# Fitting a nanobody to a RelE/ParE toxin

How can a binder cover greasy side chains when charged ones lie right beside them? Burying a hydrophobic patch is usually favorable, but taking water away from a charge is costly unless a polar partner replaces it. A nanobody faces this problem on our target, a type II toxin-antitoxin system RelE/ParE family toxin. All structures and binding effects here are computed estimates that await experimental confirmation.

Target sequence: MNQITFTRRALRDIKKLSLESQHRTELTIDALFDDVRAGDSLHGKWEGYWKLRAGDYRIIYLIKDESHVEIQYVRHRRKAYQRR

Starting nanobody: EVQLVESGGGLVQPGGSLRLSCAASGFNIFFYGMAWFRQAPGKEREGVSGIIRMDGSTYYADSVKGRFTISSDNAKNTVYLQMNSLRPEDTAVYYCARGKRFGGPVMRPSDIAYWGKGTLVTVSS

Predicted starting complex, target first:
Amino acid sequence: MNQITFTRRALRDIKKLSLESQHRTELTIDALFDDVRAGDSLHGKWEGYWKLRAGDYRIIYLIKDESHVEIQYVRHRRKAYQRR
Amino acid sequence: EVQLVESGGGLVQPGGSLRLSCAASGFNIFFYGMAWFRQAPGKEREGVSGIIRMDGSTYYADSVKGRFTISSDNAKNTVYLQMNSLRPEDTAVYYCARGKRFGGPVMRPSDIAYWGKGTLVTVSS
């Protein structure tokens, strides 16, 4: 069973979601316990990042090693890939 | 369906130890705050200890700090309460409780929707 950790940003993002979106986010993140590559890899300026889709939201994560992922943030699909 | 099944209660002498287990099914304890509550005869149910696996935090009521240790095993979907240096005032029915998804610590009984059936701990000579 893989390790999943969350950045402080990721936890804040998730807590702002509706109860329904939080439920979908849980079910979506759960897949990472079995497969760190359950999402889709990103390319270009997002090289090295991965994403999972939870309705209108995207869960952005990094693979830290073969059995550890870290959830970076959760944002609406229109904003998920914007730099700050 | 959500189920919480406590075990490990029993009769023990003062100064003794017990380990309680809460086997959870129907959800992954990783995503929830999990807590132990207790209720002594004639008293209100009170928070004892809690654990939040997502951020690694634990919390304890002042009356049990240093004596009780909460832990979990995500592979077994089980929460534990190690109770050491037990006292007669620890006598109570101990309940496992599930908090909110992605939520923080919960020590108020009114905020809990999911309870186990309880396991009796009696500390007596």
């Amino acid at each position: 069973m893989n390790q999943i950790t969350f950045t402080r940003r990721a936890l804040r993002d998730i807590k702002k979601l509706s109860l329904e979106s939080q439920h979908r986010t849980e079910l979506t993140i759960d897949a990472l316990f079995d497969d760190v590559r359950a999402g889709d890899s990103l390319h270009g300026k997002w090289e090295g990042y991965w994403k999972l889709r939870a309705g209108d939201y995207r869960i952005i994560y990094l693979i830290k090693d073969e059995s550890h992922v870290e959830i970076q943030y959760v944002r609406h699909r229109r904003k998920a890939y914007q730099r700050r | 369906e959500v189920q919480l099944v406590e075990s490990g209660g029993g009769l023990v002498q003062p100064g003794g130890s017990l380990r309680l287990s809460c086997a959870a099914s129907g959800f992954n304890i990783f995503f929830y705050g999990m807590a132990w509550f207790r209720q002594a005869p004639g008293k209100e149910r009170e928070g004892v200890s809690g654990i939040i696996r997502m951020d690694g935090s634990t919390y304890y009521a002042d009356s049990v700090k240093g004596r009780f240790t909460i832990s979990s095993d995500n592979a077994k979907n089980t929460v534990y309460l190690q109770m050491n240096s037990l006292r007669p005032e620890d006598t109570a029915v101990y309940y496992c409780a599930r908090g909110k998804r992605f939520g923080g610590p919960v020590m108020r009984p009114s905020d809990i929707a999911y309870w186990g059936k309880g396991t009796l701990v009696t500390v007596s000579s």

Numbering runs sequentially along each chain, without an antibody scheme. Initially, the binder's CDR1 loop meets target Ile4, Phe6 and the helix from Glu26 to Phe33. CDR2 touches target Phe6, while CDR3 reaches target Ile14 and the stretch from Gln22 to Glu26.

## The acidic helix and its neighbors

Round 1 changes binder Asn28 to Lys, Phe31 to Tyr and Met54 to Val, for a predicted improvement on the starting design. Lys28 replaces a hydrogen bond to target Asp30 with a salt bridge. Tyr31 keeps the old ring's packing and adds hydrogen bonds to the target's Asp30 side chain and the backbone of Glu26 and Asp30. Val54 touches target Leu11 as well as Phe6. Although binder Tyr32 loses its hydrogen bond to target Glu26, the edits carry forward, sharing the credit.

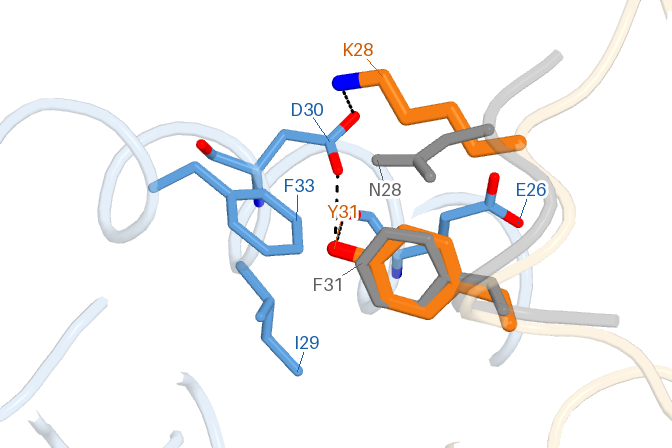
Phe31 to Tyr and Asn28 to Lys near target Glu26, Ile29, Asp30 and Phe33, with old side chains gray, new ones orange and target residues blue. Only one of the repeated predictions is pictured each time, with dashes for its possible hydrogen bonds; a bond that most other predictions lack is treated as absent in the text.

Round 2 tries binder Tyr31 to Leu and Arg101 to Tyr. Predicted affinity falls far below that of the best design so far. The variant has no reliable placement, so its contacts are unknown. Leucine cannot supply Tyr31's hydroxyl, however, and tyrosine cannot reproduce Arg101's salt bridge to target Glu26.

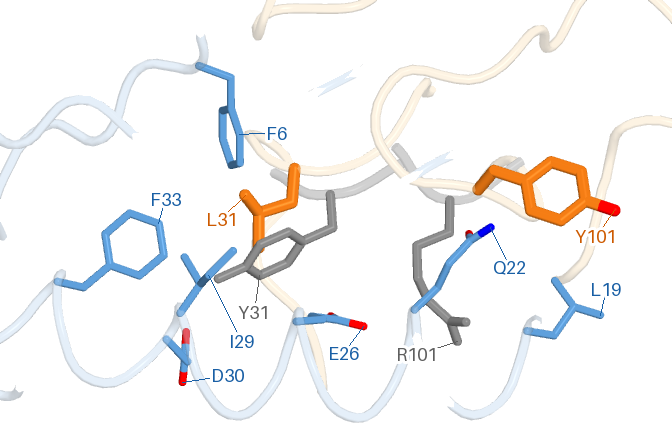
Tyr31 to Leu and Arg101 to Tyr, with target Leu19, Gln22, Glu26 and Asp30.

Introduce binder Lys28 to Asp, Tyr31 to Arg and Phe102 to Met in round 3, and you get a steep decline in modelled binding. No dependable pose emerges. Asp28 may repel target Asp30, and the rings that lay against target Ile29 and Ile14 are gone.

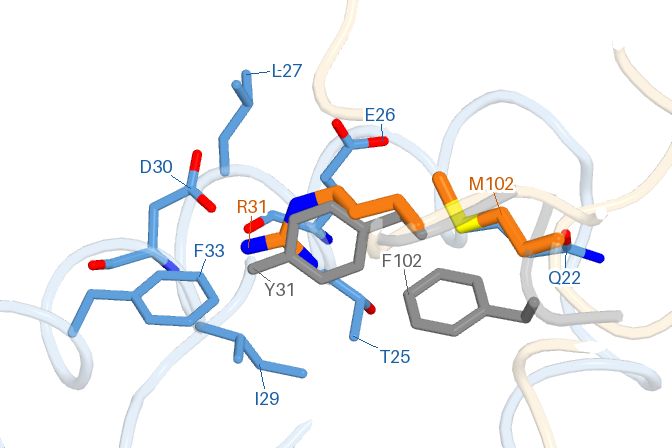
Phe102 to Met and Tyr31 to Arg, laid onto the earlier design's pose beside target Gln22, Glu26 and Asp30.

In round 4, there is reason to expect that binder Tyr31 to Phe, Tyr32 to His and Phe102 to Arg make binding much weaker. The geometry is uncertain, but a charge at position 102 plausibly suits target Phe6 and Ile14 poorly. The round 1 design stays in place.

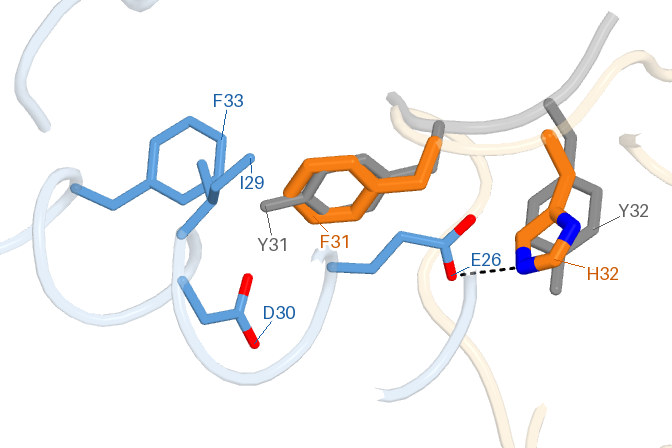
Tyr31 to Phe and Tyr32 to His, with target Glu26, Ile29, Asp30 and Phe33.

## In and around CDR1

What binder Phe27 to Ser and Arg53 to Leu produce in round 5 is tighter predicted binding. Neither position steadily touches the target before or after, so the effect may be indirect, perhaps through loop shape. Binder Tyr32 regains its hydrogen bond to target Glu26, and Arg101 gains one to the target's Leu17 backbone while ceasing to rest on Gln22 and His23. Binder Lys28 loses its salt bridge. Both edits are kept.

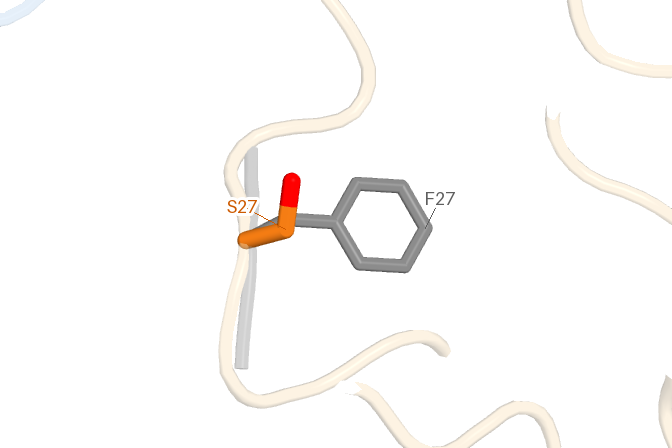
Phe27 to Ser, with no target residue near enough to draw.

With binder Tyr32 to His and Arg98 to Lys in place for round 6, the target is predicted to be engaged better than by the best design so far. His32 preserves the hydrogen bond to target Glu26 without tyrosine's packing, and position 98 makes no steady contact either way. Binder Arg101 adds a hydrogen bond to the target's Lys15 backbone, which may contribute. Both edits carry forward.

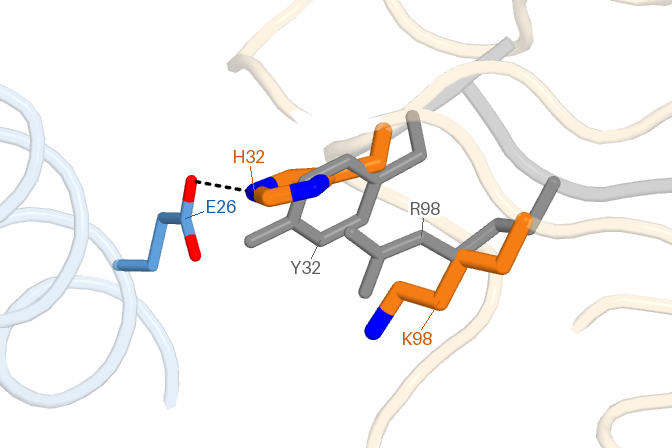
Tyr32 to His and Arg98 to Lys, with target Glu26.

Round 7 changes binder Tyr31 to Phe and Val54 to Leu, a large predicted regression. Phe31 still lies against the helix but cannot hydrogen-bond to target Glu26 or Asp30. Leu54 retains target Phe6 and loses Leu11. The missing hydroxyl is a likely cost, though the two effects cannot be separated.

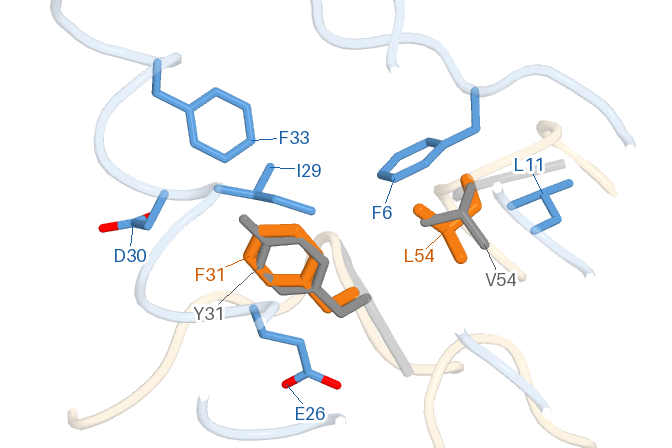
Tyr31 to Phe and Val54 to Leu, with target Phe6, Leu11, Glu26 and Asp30.

## The hydrophobic patch under CDR3

Computed affinity after round 8, binder Lys28 to Leu and Phe102 to Thr, is sharply reduced. Phe102 nestles among target Phe6, Leu11, Ile14 and Gln22. The smaller threonine packs only against Ile14, and its new hydrogen bond to target Glu26 apparently cannot compensate. Leu28 merely grazes target Asp30, whereas lysine leans on both Asp30 and Phe33.

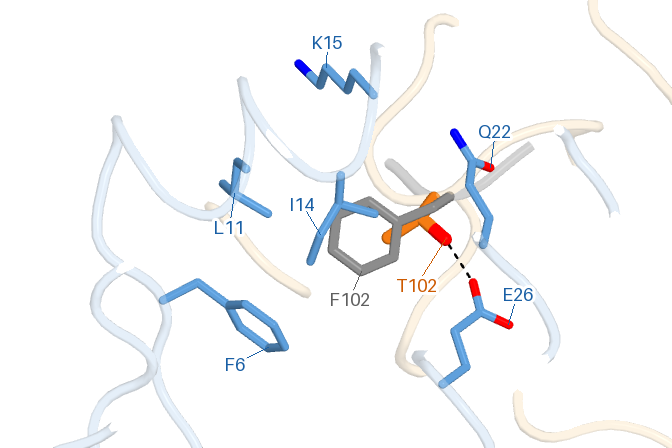
Phe102 to Thr among target Phe6, Leu11, Ile14, Gln22 and Glu26.

Introduce binder Tyr31 to Met and Phe102 to Leu in round 9, and predicted binding declines steeply. Met31 offers packing but none of tyrosine's hydrogen bonds. Leu102 holds target Ile14 and Gln22 but misses Phe6 and Leu11, suggesting that hydrophobicity needs the shape to go with it.

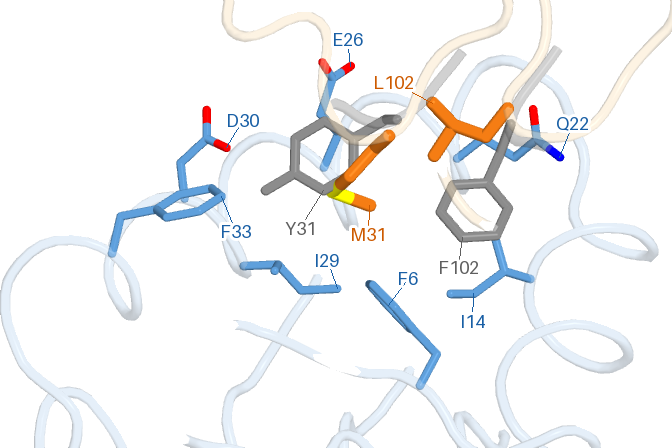
Phe102 to Leu and Tyr31 to Met, with target Phe6, Ile14, Glu26 and Ile29.

In round 10, binder Lys28 to Arg and Phe102 to Asp are expected to make binding far weaker. Asp102 abandons the hydrophobic patch and only brushes target Leu19, consistent with the cost of burying a carboxylate. Arg28 keeps target Phe33 but loses Asp30. Binder Arg101 gains a salt bridge to target Glu26, while His32 loses its bond to that residue.

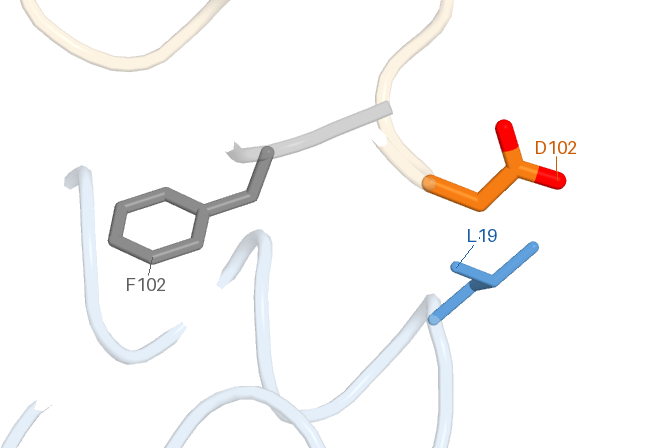
Phe102 to Asp near target Leu19, with the old binder laid onto the new pose.

What binder Tyr31 to Val and Gly103 to Pro produce in round 11 is much weaker modelled binding. The complex is too uncertain to read contacts from. Valine lacks tyrosine's reach and hydroxyl, and proline may strain CDR3 where the flexible glycine skims target Lys15.

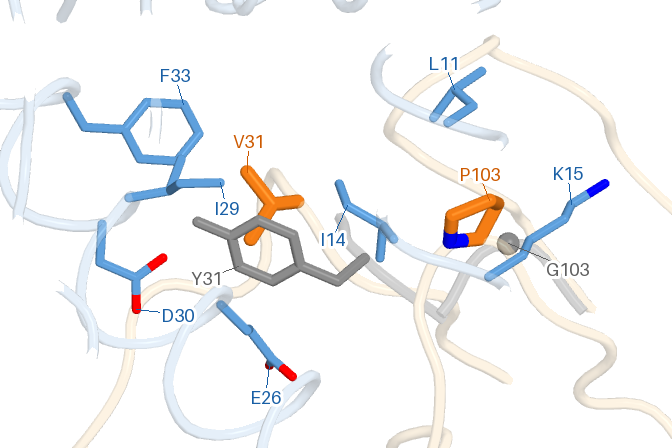
Tyr31 to Val and Gly103 to Pro, with target Ile14, Lys15, Glu26 and Asp30.

With binder Val54 to Ala and Phe102 to Leu in round 12, predicted engagement is far worse than for the best design so far, still that of round 6. No clear binding arrangement appears. Both original side chains touch target Phe6 and Leu11, so shrinking them together may leave that patch poorly covered.

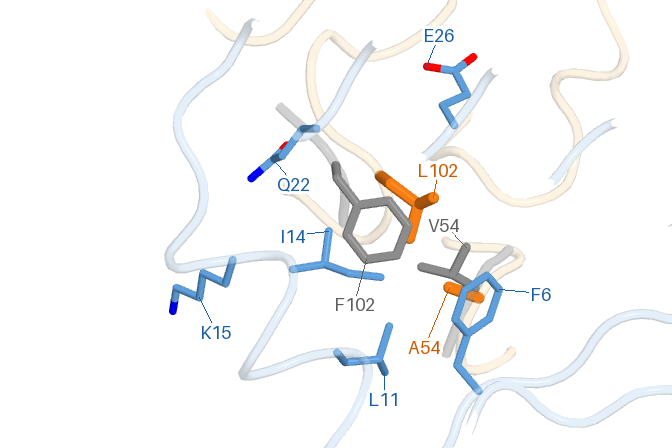
Phe102 to Leu and Val54 to Ala, with target Phe6, Leu11 and Ile14.

## The strand and the backbone near Leu17

Round 13 changes binder Phe30 to Ser and Phe102 to Tyr, a large computed regression. Without a trustworthy pose, the reasons are tentative. Serine removes the ring covering target Ile4, Phe6 and Phe33, while tyrosine brings a hydroxyl into largely nonpolar surroundings.

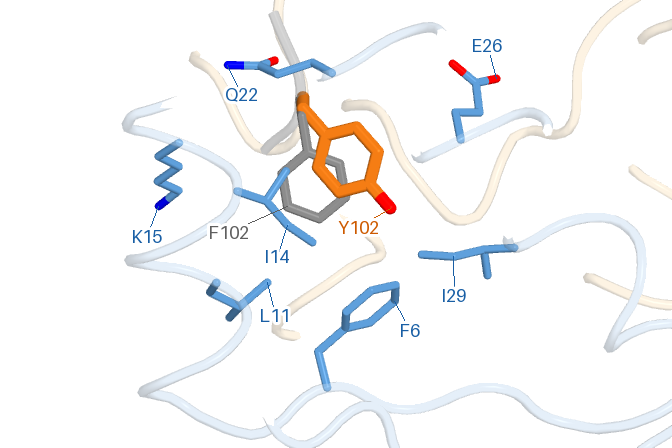
Phe102 to Tyr among target Phe6, Leu11, Ile14 and Ile29.

Predicted affinity after round 14, binder Asp55 to Gln, Arg101 to Phe and Phe102 to Tyr, is greatly reduced. Position 55 stays at the fringe of target Leu11 and Lys15. Phe101 cannot donate arginine's hydrogen bonds to the target backbone at Lys15 and Leu17. Tyr102 keeps target Phe6 and Ile14 but loses Leu11, along with the hydrogen bond from its own backbone to Gln22.

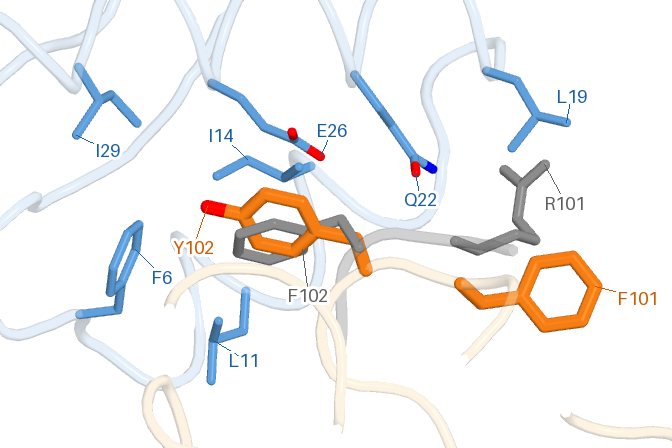
Phe102 to Tyr and Arg101 to Phe, with target Phe6, Ile14, Leu19 and Gln22.

Introduce binder Phe30 to Asn, Arg101 to Ile and Phe102 to Leu in round 15, and modelled binding drops sharply. The variant cannot be placed with any certainty. It probably suffers from giving up aromatic packing and arginine's hold on the target backbone at once.

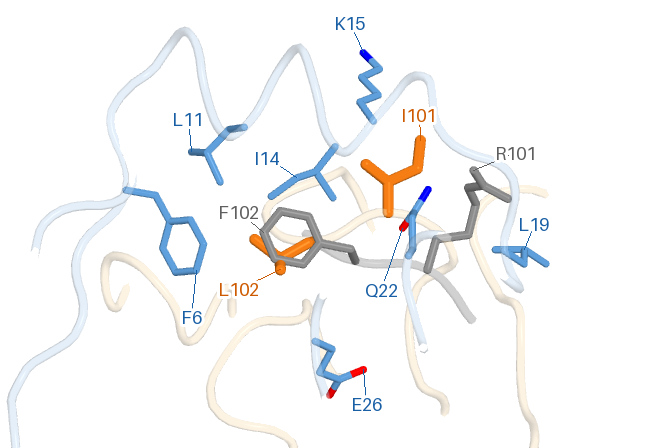
Phe102 to Leu and Arg101 to Ile, with target Leu11, Ile14, Lys15 and Leu19.

In round 16, there is reason to expect that binder Tyr31 to Arg and Arg101 to Tyr make binding much weaker. The new contacts are unresolved. The swap preserves overall composition, which suggests that it matters where the ring and the charge each sit.

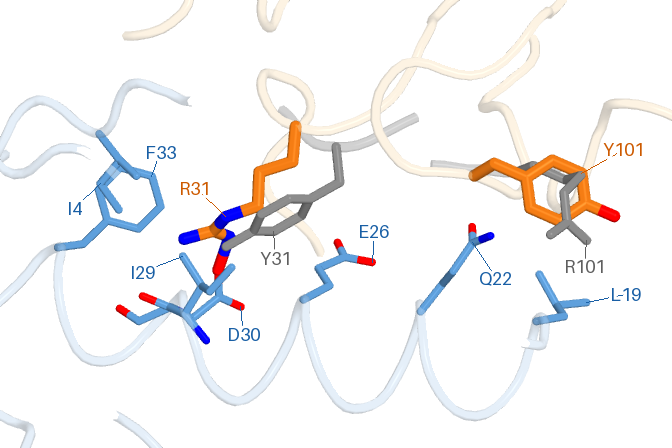
Tyr31 to Arg and Arg101 to Tyr, with target Leu19, Glu26, Asp30 and Phe33.

## The whole interface

The best design overall comes from round 6. It carries Phe27 to Ser, Asn28 to Lys, Phe31 to Tyr, Tyr32 to His, Arg53 to Leu, Met54 to Val and Arg98 to Lys. It is predicted to bind far better than the start, through a well-defined interface.

Final nanobody: EVQLVESGGGLVQPGGSLRLSCAASGSKIFYHGMAWFRQAPGKEREGVSGIILVDGSTYYADSVKGRFTISSDNAKNTVYLQMNSLRPEDTAVYYCAKGKRFGGPVMRPSDIAYWGKGTLVTVSS

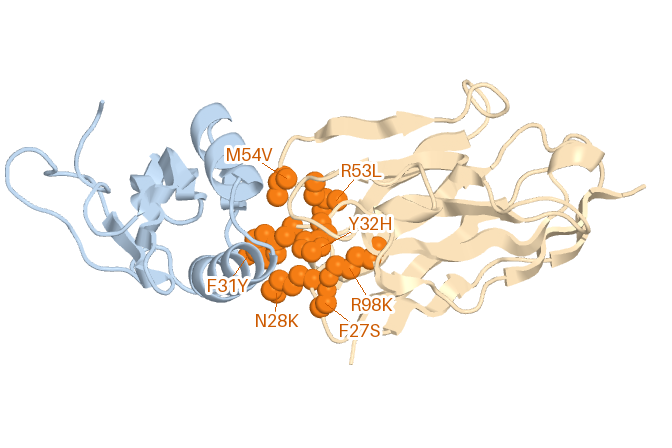
The final complex, with the target pale blue, the binder pale orange and side chains that differ from the start as orange spheres.

The predictions favor hydrophobic cover flanked by hydrogen bonds. Binder Phe30 supplies a ring for target Ile4, Phe6 and Phe33, Phe102 supplies another for Phe6, Leu11 and Ile14, and compact Val54 fills in alongside. On the acidic helix, they favor a hydroxyl-bearing ring at binder position 31 and a hydrogen-bonding partner for target Glu26 at position 32, with Lys28 resting against target Asp30 and Phe33. At binder position 101, they favor arginine, a long donor that reaches the target backbone.

They argue against shrinking Phe30, making position 102 smaller or more polar, and giving up the hydrogen bonds of Tyr31 or Arg101. Because every round combines edits, these preferences are inferred from recurring patterns, and no single edit's effect is established.